Mutating an antibody Fv against a PemK/MazF family toxin

The binder covered an acidic stretch of helix, the loop leading into it, and a neighbouring loop region bearing arginine, methionine and tyrosine side chains. This surface belonged to a type II toxin-antitoxin system PemK/MazF family toxin from Neglectibacter timonensis.

Target sequence: MIDVTIQTGDMYWCDLGAGGDSDKIRKMRPVIVVKCEQNSTLAHVVPLTGNPHKPRNLRHITIMGYGLHKPSTTLIEQVCLVEKASLNGRIGSIRGTEELEQILTCLAQYFSPDAA

Starting Fv: VH: DVQLQESGPSLVKPSQTLSLTCSVTGDSVSSELWSWIRKFPGNRLEYMGYVNEAGSTYYNPSLKSRISITRDTSKNQYYLDLNSVTTEDTATYYCANLPNGYWGQGTLVTVSA VL: DIVLTQSPATLSVTPGNSVSLSCRASQSIEQNLHWYQQKSHESPRLLIKAANTLMSGIPSRFSGSGSGTDFTLSINSVETEDFGMYFCQQVESRPRTFGGGTKLEIK

In silico complex, binder last:
């Protein structure tokens, strides 16, 4: 039996809704789960895009494979909270990979106070 | 073009500390995740651990209290210290950035009385 | 720890022929498996990431397949430069582990 327990590093299709004409990513998108707890209906996710936005002053890590059909770039600055029920269609997982370690590190640094 | 080069002694006595340096060119040691891997006689590979962009480390539990991985951003180097070595630590040691597939040439370290 | 069993231990092949190398995991690792080549006196070279993703600069005669516990590296029309050791590595859980290797040698 495939366990539907959601873990950090798991990738799903997720409906991120209509974001309008903003820089915010929208639509049904692949996402990576970056934090979730068993006792919650919620998960924090980072969207993936095959067409990266204009570079910002952060590292966007790109992953390929693991069930993804094309190179997919993480948009850590667009981390958001979603209902676990909105995670539709499991793609795969990067659990255990050094790429996941780097994504989580970049995410943590994004929210850290600037030293300068 | 990223290049990695291991350096350090080729012979270490039992109970001493094995210390290796990885010199990195073409990228900043603070901008990537850097690993140590070793290959024993008989072709068995072991993942030893890493130091990441934030300076945090991970160590294989098989080595936990004996291993230390550190870095020096001003020299663009990172280091392996393996304490209390025995002849079973004889191996070829590699530094690597595994997500991008960059490896050093490897350095053989023999632990012998 | 997840154990990876590679077979055969040694594979002899005449250049021009095709071969398949096997890696079997002790539990499901989904597609979280990498393939490395290591020639004599060289460092390992990453060939295939995530079971089937061919790395840039690796010849198209290399391919990977499988998921779960059974994985295959295929080399179509082996060339003399392909002889050496091949290792699989799982990246599903810590510690990351390697298979024992398959030696590809000239027949």
């Amino acid at each position: 039996m495939i366990d539907v327990t959601i873990q950090t590093g798991d990738m799903y299709w997720c409906d991120l809704g209509a974001g309008g004409d903003s820089d915010k990513i929208r639509k049904m998108r692949p996402v990576i789960v970056v934090k979730c707890e068993q006792n919650s209906t919620l998960a924090h996710v980072v969207p993936l895009t095959g067409n990266p936005h204009k570079p910002r002053n952060l590292r966007h890590i790109t992953i390929m494979g693991y069930g993804l059909h094309k190179p997919s770039t993480t948009l850590i600055e667009q981390v958001c909270l979603v209902e676990k029920a909105s995670l539709n269609g499991r793609i795969g997982s990067i659990r255990g990979t050094e790429e996941l370690e780097q994504i989580l590190t970049c995410l943590a640094q994004y929210f850290s106070p600037d030293a300068a | 073009d990223v290049q990695l080069q291991e350096s350090g002694p080729s012979l270490v006595k039992p109970s001493q500390t094995l210390s290796l340096t990885c010199s990195v060119t073409g990228d900043s040691v603070s901008s990537e995740l850097w690993s140590w891997i070793r290959k024993f006689p008989g072709n068995r590979l072991e993942y030893m651990g890493y130091v990441n962009e934030a300076g945090s480390t991970y160590y294989n539990p098989s080595l936990k209290s004996r291993i230390s991985i550190t870095r020096d951003t001003s020299k663009n180097q990172y280091y392996l210290d393996l304490n209390s070595v025995t002849t079973e630590d004889t191996a070829t040691y590699y530094c690597a950035n595994l997500p991008n597939g960059y490896w050093g040439q490897g350095t053989l370290v023999t632990v012998s009385a | 720890d997840i154990v990876l069993t590679q077979s055969p231990a040694t594979l002899s092949v005449t250049p021009g022929n095709s071969v398949s190398l096997s890696c079997r995991a002790s539990q499901s690792i989904e597609q979280n498996l990498h393939w490395y080549q290591q020639k004599s006196h060289e460092s390992p070279r990453l060939l295939i990431k995530a079971a089937n993703t061919l790395m840039s600069g690796i010849p198209s005669r290399f391919s990977g397949s499988g998921s779960g516990t059974d994985f295959t590296l295929s080399i179509n029309s082996v060339e003399t430069e392909d002889f050496g050791m091949y290792f699989c590595q799982q990246v599903e859980s810590r510690p990351r582990t390697f298979g024992g290797g398959t030696k590809l040698e000239i027949k």

All structures and outcomes here were computed, and none was confirmed by experiment. Numbering runs sequentially along each chain rather than following an antibody scheme. Each candidate was built on the running best, initially the starting Fv, and compared with it.

The first candidate combined heavy-chain L33F and E53R with light-chain K49R, and was expected to be a much weaker binder. Heavy-chain Leu33 had rested against target Glu98 and Gln102, heavy-chain Glu53 had paired with target Arg59 and hydrogen-bonded to Gln102, and light-chain Lys49 had paired with target Glu99. The candidate could not be placed reliably, so its new contacts were unknown. Putting a positive charge near target Arg59 was one plausible problem.

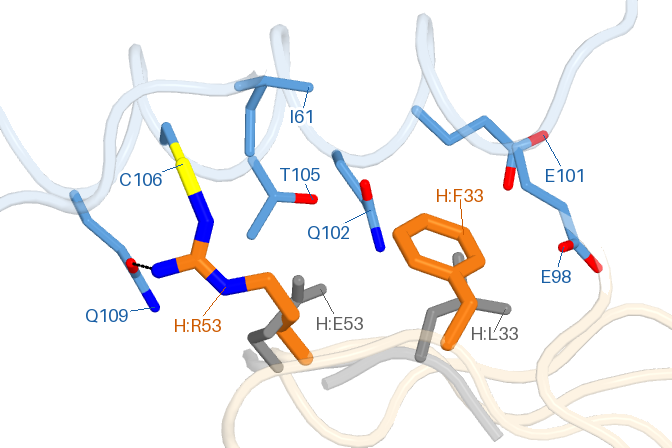
Heavy-chain E53R and L33F near target Glu98, Gln102 and Thr105, with old side chains gray, new ones orange and target residues blue. Dashes in these pictures mark polar contacts in a single prediction; only those that persist from model to model count as bonds in the text.

Heavy-chain E53P with light-chain R96W was predicted to diminish binding sharply. Besides removing the salt bridge to target Arg59, it replaced light-chain Arg96, which had hydrogen-bonded to the backbone of target Gly96 and Thr97. No dependable structure emerged, but a rigid indole would probably struggle to reproduce the bonds of a flexible arginine.

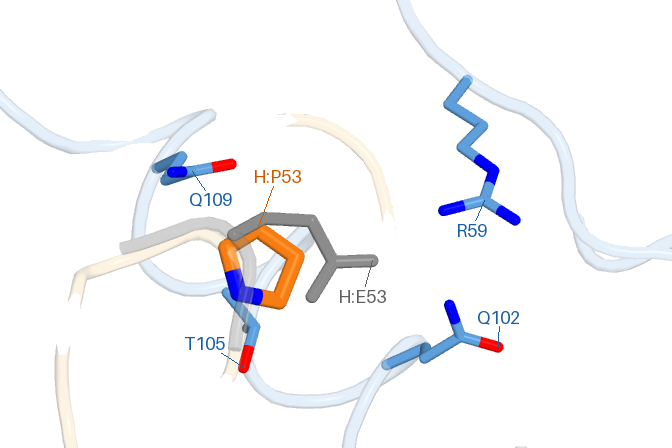
Heavy-chain E53P laid onto the earlier pose, beside target Arg59, Gln102 and Thr105.

Next came heavy-chain Y50L and light-chain R94F, together predicted to be very harmful. Both original residues had engaged target Glu101, the tyrosine through packing and a hydrogen bond, the arginine through a salt bridge. The new arrangement was uncertain, though two nonpolar replacements would presumably leave that carboxylate short of partners.

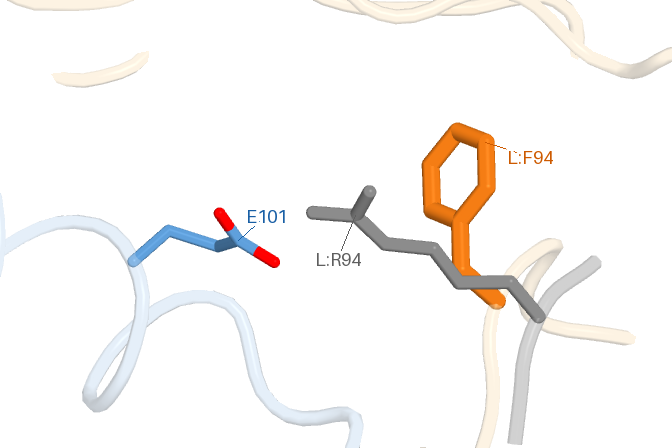
Light-chain R94F laid onto the earlier pose, beside target Glu101.

Heavy-chain E32W, N52H and E53N were expected to hurt a great deal. Both replaced glutamates had bridged to target Arg59 and hydrogen-bonded to Gln102, while heavy-chain Asn52 had bonded to target Thr105. Losing both negative charges may have mattered, although no trustworthy complex was available to show it.

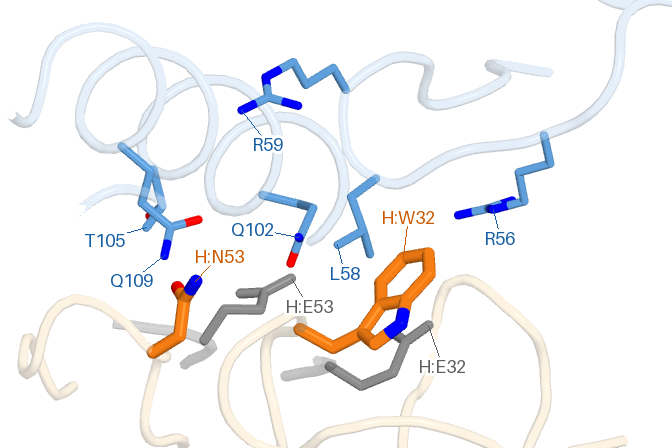
Heavy-chain E32W and E53N near target Arg59, Gln102 and Thr105.

A candidate carrying heavy-chain Y50A and P99I plus light-chain R96K was also expected to bind far more weakly, and its position was unresolved. Alanine could not replace the tyrosine's bond to target Glu101. Heavy-chain Pro99 had lain against target Glu98 and Glu99, and its ring may have shaped CDR-H3. Lysine kept the charge of light-chain Arg96 but offered fewer ways to bond to the target backbone.

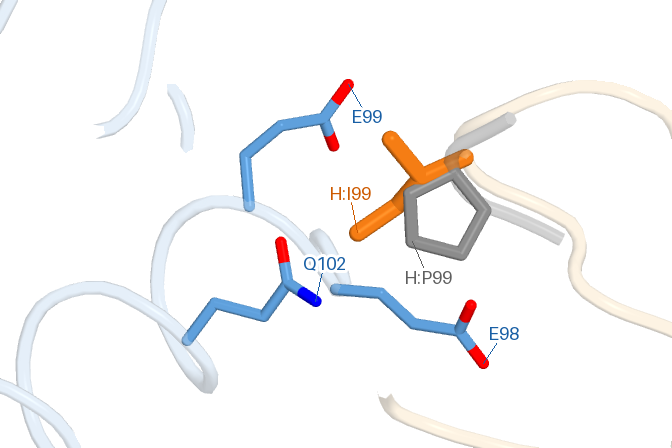
Heavy-chain P99I near target Glu98, Glu99 and Gln102.

Pairing heavy-chain A54T with light-chain V91F was predicted to be very harmful. Heavy-chain Ala54 had only grazed target Thr105 and Gln109, whereas light-chain Val91 had packed against target Thr97 and shared a backbone hydrogen bond with it. With no credible placement to inspect, a poor fit of the ring against this polar loop remained a guess.

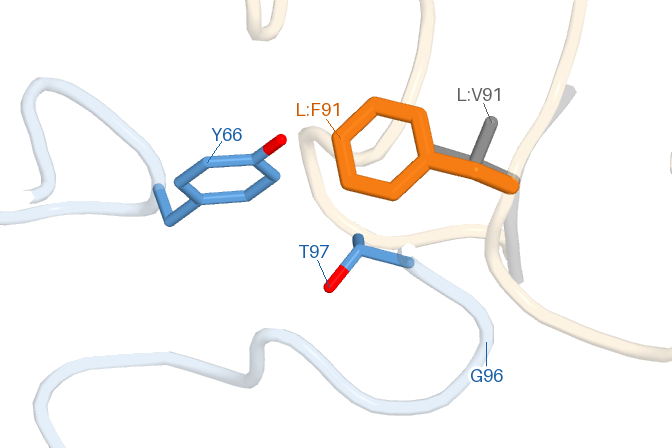
Light-chain V91F laid onto the earlier pose, near target Tyr66, Gly96 and Thr97.

Light-chain Q31F and T53M were predicted to diminish binding greatly, again without a reliable structure. Light-chain Gln31 had merely brushed target Tyr66 and Gly67, and light-chain Thr53 had leaned on target Met64. These modest contacts did not explain so large a drop.

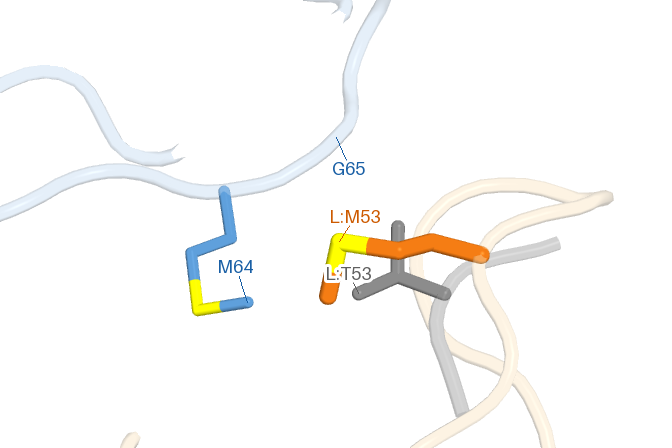
Light-chain T53M beside target Met64 and Gly65.

Heavy-chain L33M and E53P, joined by light-chain N32Q, were expected to help. Heavy-chain Met33 kept the packing on target Glu98 and Gln102 and also reached Glu101, as a flexible, unbranched side chain can. Heavy-chain Pro53 gave up its bonds to target Arg59 and Gln102 and settled against Thr105 and Cys106. Light-chain Gln32, like the asparagine, touched target Tyr66 and bonded to the backbone of Ser93 and Arg95.

Elsewhere, heavy-chain Asp27 gained a salt bridge to target Arg59, perhaps compensating for the lost one. Heavy-chain Ser31 now bonded to target Arg59 through its side chain and to Gln102 through its backbone. Heavy-chain Asn52 lost its bond to target Thr105, and light-chain Val91 its packing on target Thr97. No single mutation could be credited, but E53P was evidently tolerable, casting suspicion on its earlier partner, light-chain R96W. This candidate became the running best.

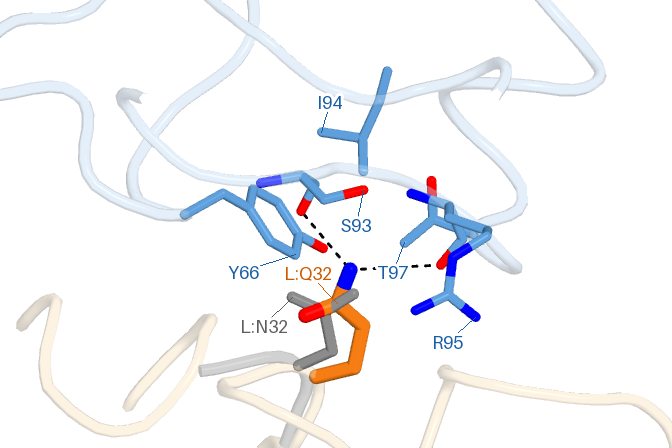
Light-chain N32Q near target Tyr66, Ser93 and Arg95.

On that background, heavy-chain L98Y and P99L were expected to hurt badly. Both CDR-H3 residues had packed against target Glu98, and the proline against Glu99 too. The variant found no convincing placement, possibly because this short loop depended on the shapes of its original residues.

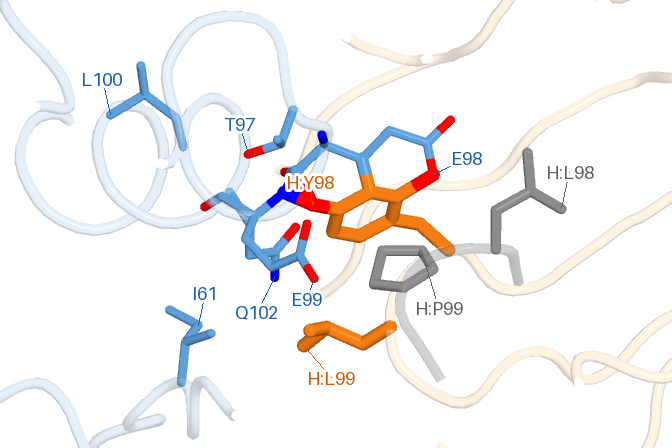
Heavy-chain L98Y and P99L near target Glu98, Glu99 and Gln102.

With heavy-chain Y50F and light-chain R94S, the Fv was expected to be a far weaker binder. Phenylalanine kept the ring but lacked the hydroxyl that had bonded to target Glu101, and serine could not replace the salt bridge. Although the structure was uncertain, this again suggested that the carboxylate needed polar partners.

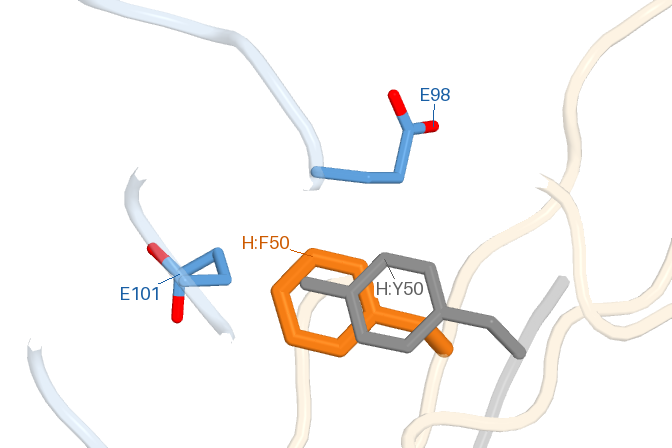
Heavy-chain Y50F beside target Glu98 and Glu101.

Heavy-chain S31Q plus light-chain V91L was predicted to be severely harmful. The serine had bonded to target Arg59 and Gln102, and the valine's backbone to target Thr97. No reliable complex showed what replaced those contacts, though this was another large hydrophobe at light-chain position 91 to accompany a steep decline.

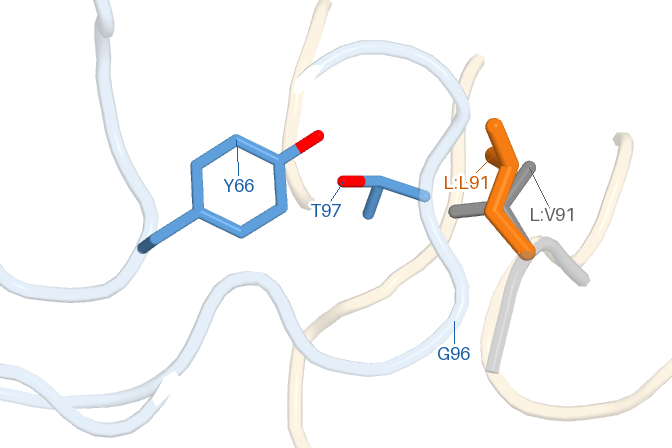
Light-chain V91L near target Tyr66, Gly96 and Thr97.

Heavy-chain L98R and light-chain Q32D were predicted to diminish binding drastically, leaving the placement in doubt. Arginine might seem suited to target Glu98, but the leucine had supplied close packing there. Aspartate was shorter than glutamine and could not donate hydrogen bonds, so it probably suited the backbone of target Ser93 and Arg95 poorly.

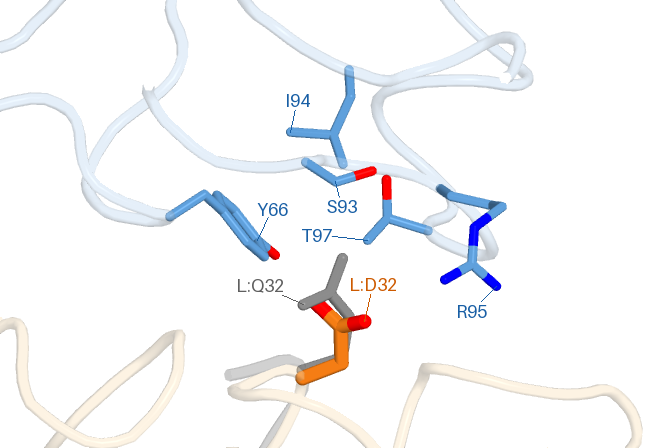
Light-chain Q32D laid onto the earlier pose, near target Tyr66, Ser93 and Arg95.

The combination of heavy-chain S31L and light-chain E92L was predicted to boost binding. Heavy-chain Leu31 lost the serine's hydrogen bond to target Arg59 but still packed against it and kept the backbone bond to Gln102. Light-chain Leu92 exchanged a salt bridge with target Arg95 for packing. Arginine has a hydrocarbon stem, and covering it may have been worth more than polar bonds competing with water. Light-chain Glu30 lost its bridge to target Arg90, and light-chain Val91 its backbone bond to target Thr97. Both leucines were carried forward.

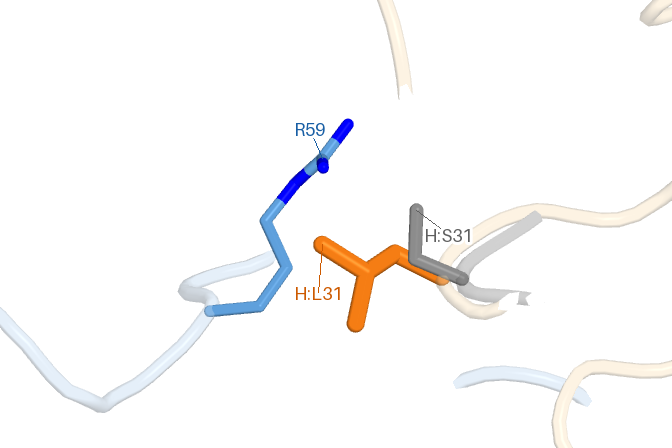
Heavy-chain S31L beside target Arg59.

Heavy-chain Y50Q with light-chain V91Q was expected to give a stronger binder. Heavy-chain Gln50 shed the tyrosine's packing on target Glu98 and Glu101 but kept a hydrogen bond to Glu101, which leucine, alanine and phenylalanine side chains could not offer. Light-chain Gln91, like the valine by then, only skimmed the target, now from Arg95 to Glu98. Heavy-chain Tyr47 lost its bond to target Glu98. The contacts did not clearly explain the gain, though amides may have suited these polar surroundings. This became the running best.

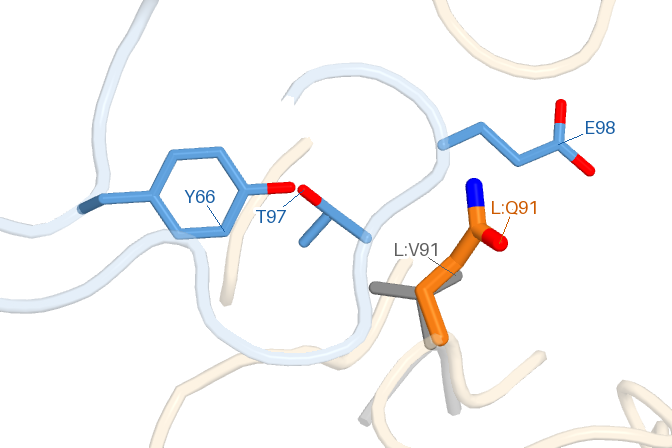
Light-chain V91Q near target Tyr66, Thr97 and Glu98.

Heavy-chain L98S with light-chain Q32E and R96N was expected to hurt greatly, and gave no dependable structure. Serine offered little to replace the leucine's packing on target Glu98. Glutamate matched the shape of light-chain Gln32 but lacked its amide donor for the target backbone. Light-chain Arg96, by now bridging to target Glu98 as well as bonding to Gly96, gave way to a short, neutral residue. Any of these could have contributed.

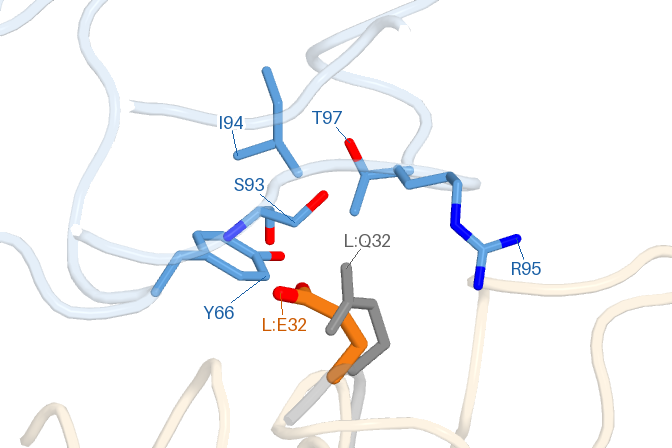
Light-chain Q32E laid onto the earlier pose, near target Tyr66, Ser93 and Arg95.

Heavy-chain S35H and P99Y were predicted to be very harmful. Heavy-chain His35 packed against target Glu98, which the serine had hardly reached. Heavy-chain Tyr99 kept the proline's contacts with target Glu98 and Glu99, added Ile61 and bonded to the backbone of Thr62. However, heavy-chain Met33 lost its packing on target Gln102, and heavy-chain Leu98 on target Glu98. The larger rings may have gained contacts by unseating their neighbours.

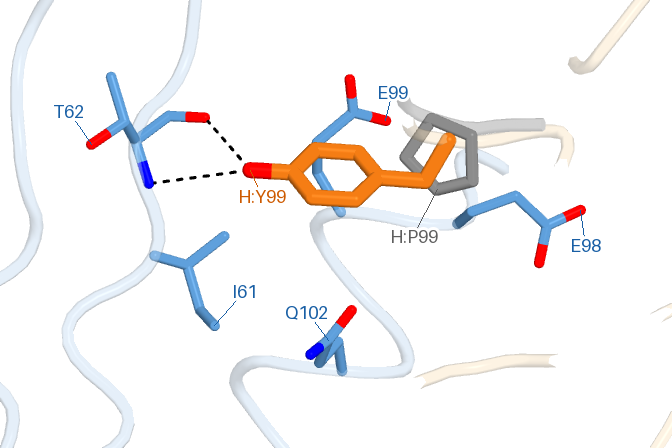
Heavy-chain P99Y near target Ile61, Thr62, Glu98 and Glu99.

Heavy-chain L31V and P53I were expected to yield a weaker binder. Heavy-chain Val31 kept the leucine's contacts with target Arg59 and Gln102. Heavy-chain Ile53 touched target Gln102 and Cys106 as well as Thr105, which the proline had contacted, while heavy-chain Asn52 lost its packing on target Glu101. Perhaps proline had held CDR-H2 in a better shape, or valine covered less of the arginine.

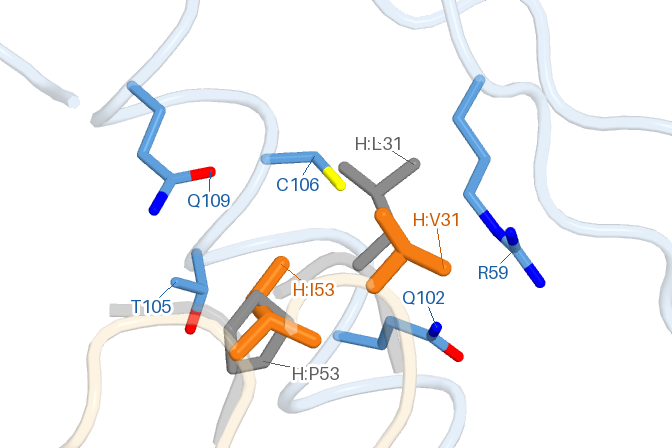
Heavy-chain P53I and L31V near target Arg59, Gln102, Thr105 and Cys106.

The overall best carried heavy-chain S31L, L33M, Y50Q and E53P with light-chain N32Q, V91Q and E92L. Its interface was modelled with confidence, and it was expected to be a much stronger binder than the starting Fv.

Best design: VH: DVQLQESGPSLVKPSQTLSLTCSVTGDSVSLEMWSWIRKFPGNRLEYMGQVNPAGSTYYNPSLKSRISITRDTSKNQYYLDLNSVTTEDTATYYCANLPNGYWGQGTLVTVSA VL: DIVLTQSPATLSVTPGNSVSLSCRASQSIEQQLHWYQQKSHESPRLLIKAANTLMSGIPSRFSGSGSGTDFTLSINSVETEDFGMYFCQQQLSRPRTFGGGTKLEIK

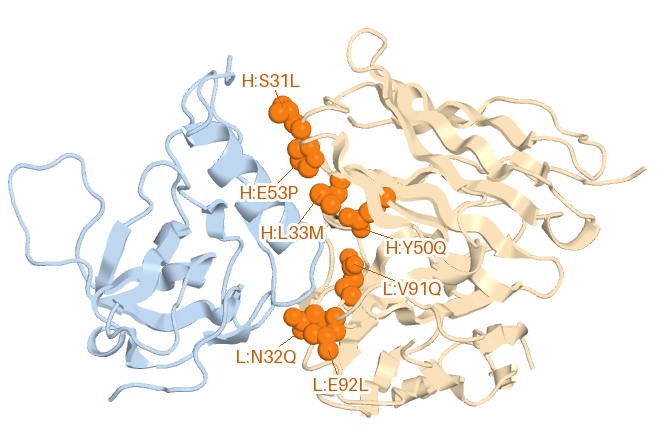
The whole final complex, with the target pale blue, the binder pale orange and side chains differing from the start shown as orange spheres.

Since mutations always came in groups, the lessons for individual positions remained inferences. At the acidic helix, the predictions favored positive partners: light-chain Arg96 for target Glu98, light-chain Lys49 for target Glu99, and light-chain Arg94 for target Glu101. They also favored a hydrogen-bond donor at heavy-chain position 50, with nonpolar packing along the helix from heavy-chain Met33, Pro53, Leu98 and Pro99.

At the target's arginines, the predictions favored an acid and a leucine together: heavy-chain Asp27, Glu32 and Leu31 around Arg59, and light-chain Glu30 and Leu92 at Arg95. Neutral amides suited light-chain position 32, against target Tyr66 and the nearby backbone, and light-chain position 91. The changes to avoid, on these predictions, were acids at light-chain position 32, large hydrophobes at light-chain position 91, replacing the basic partners of the helix, and altering heavy-chain Leu98 or Pro99.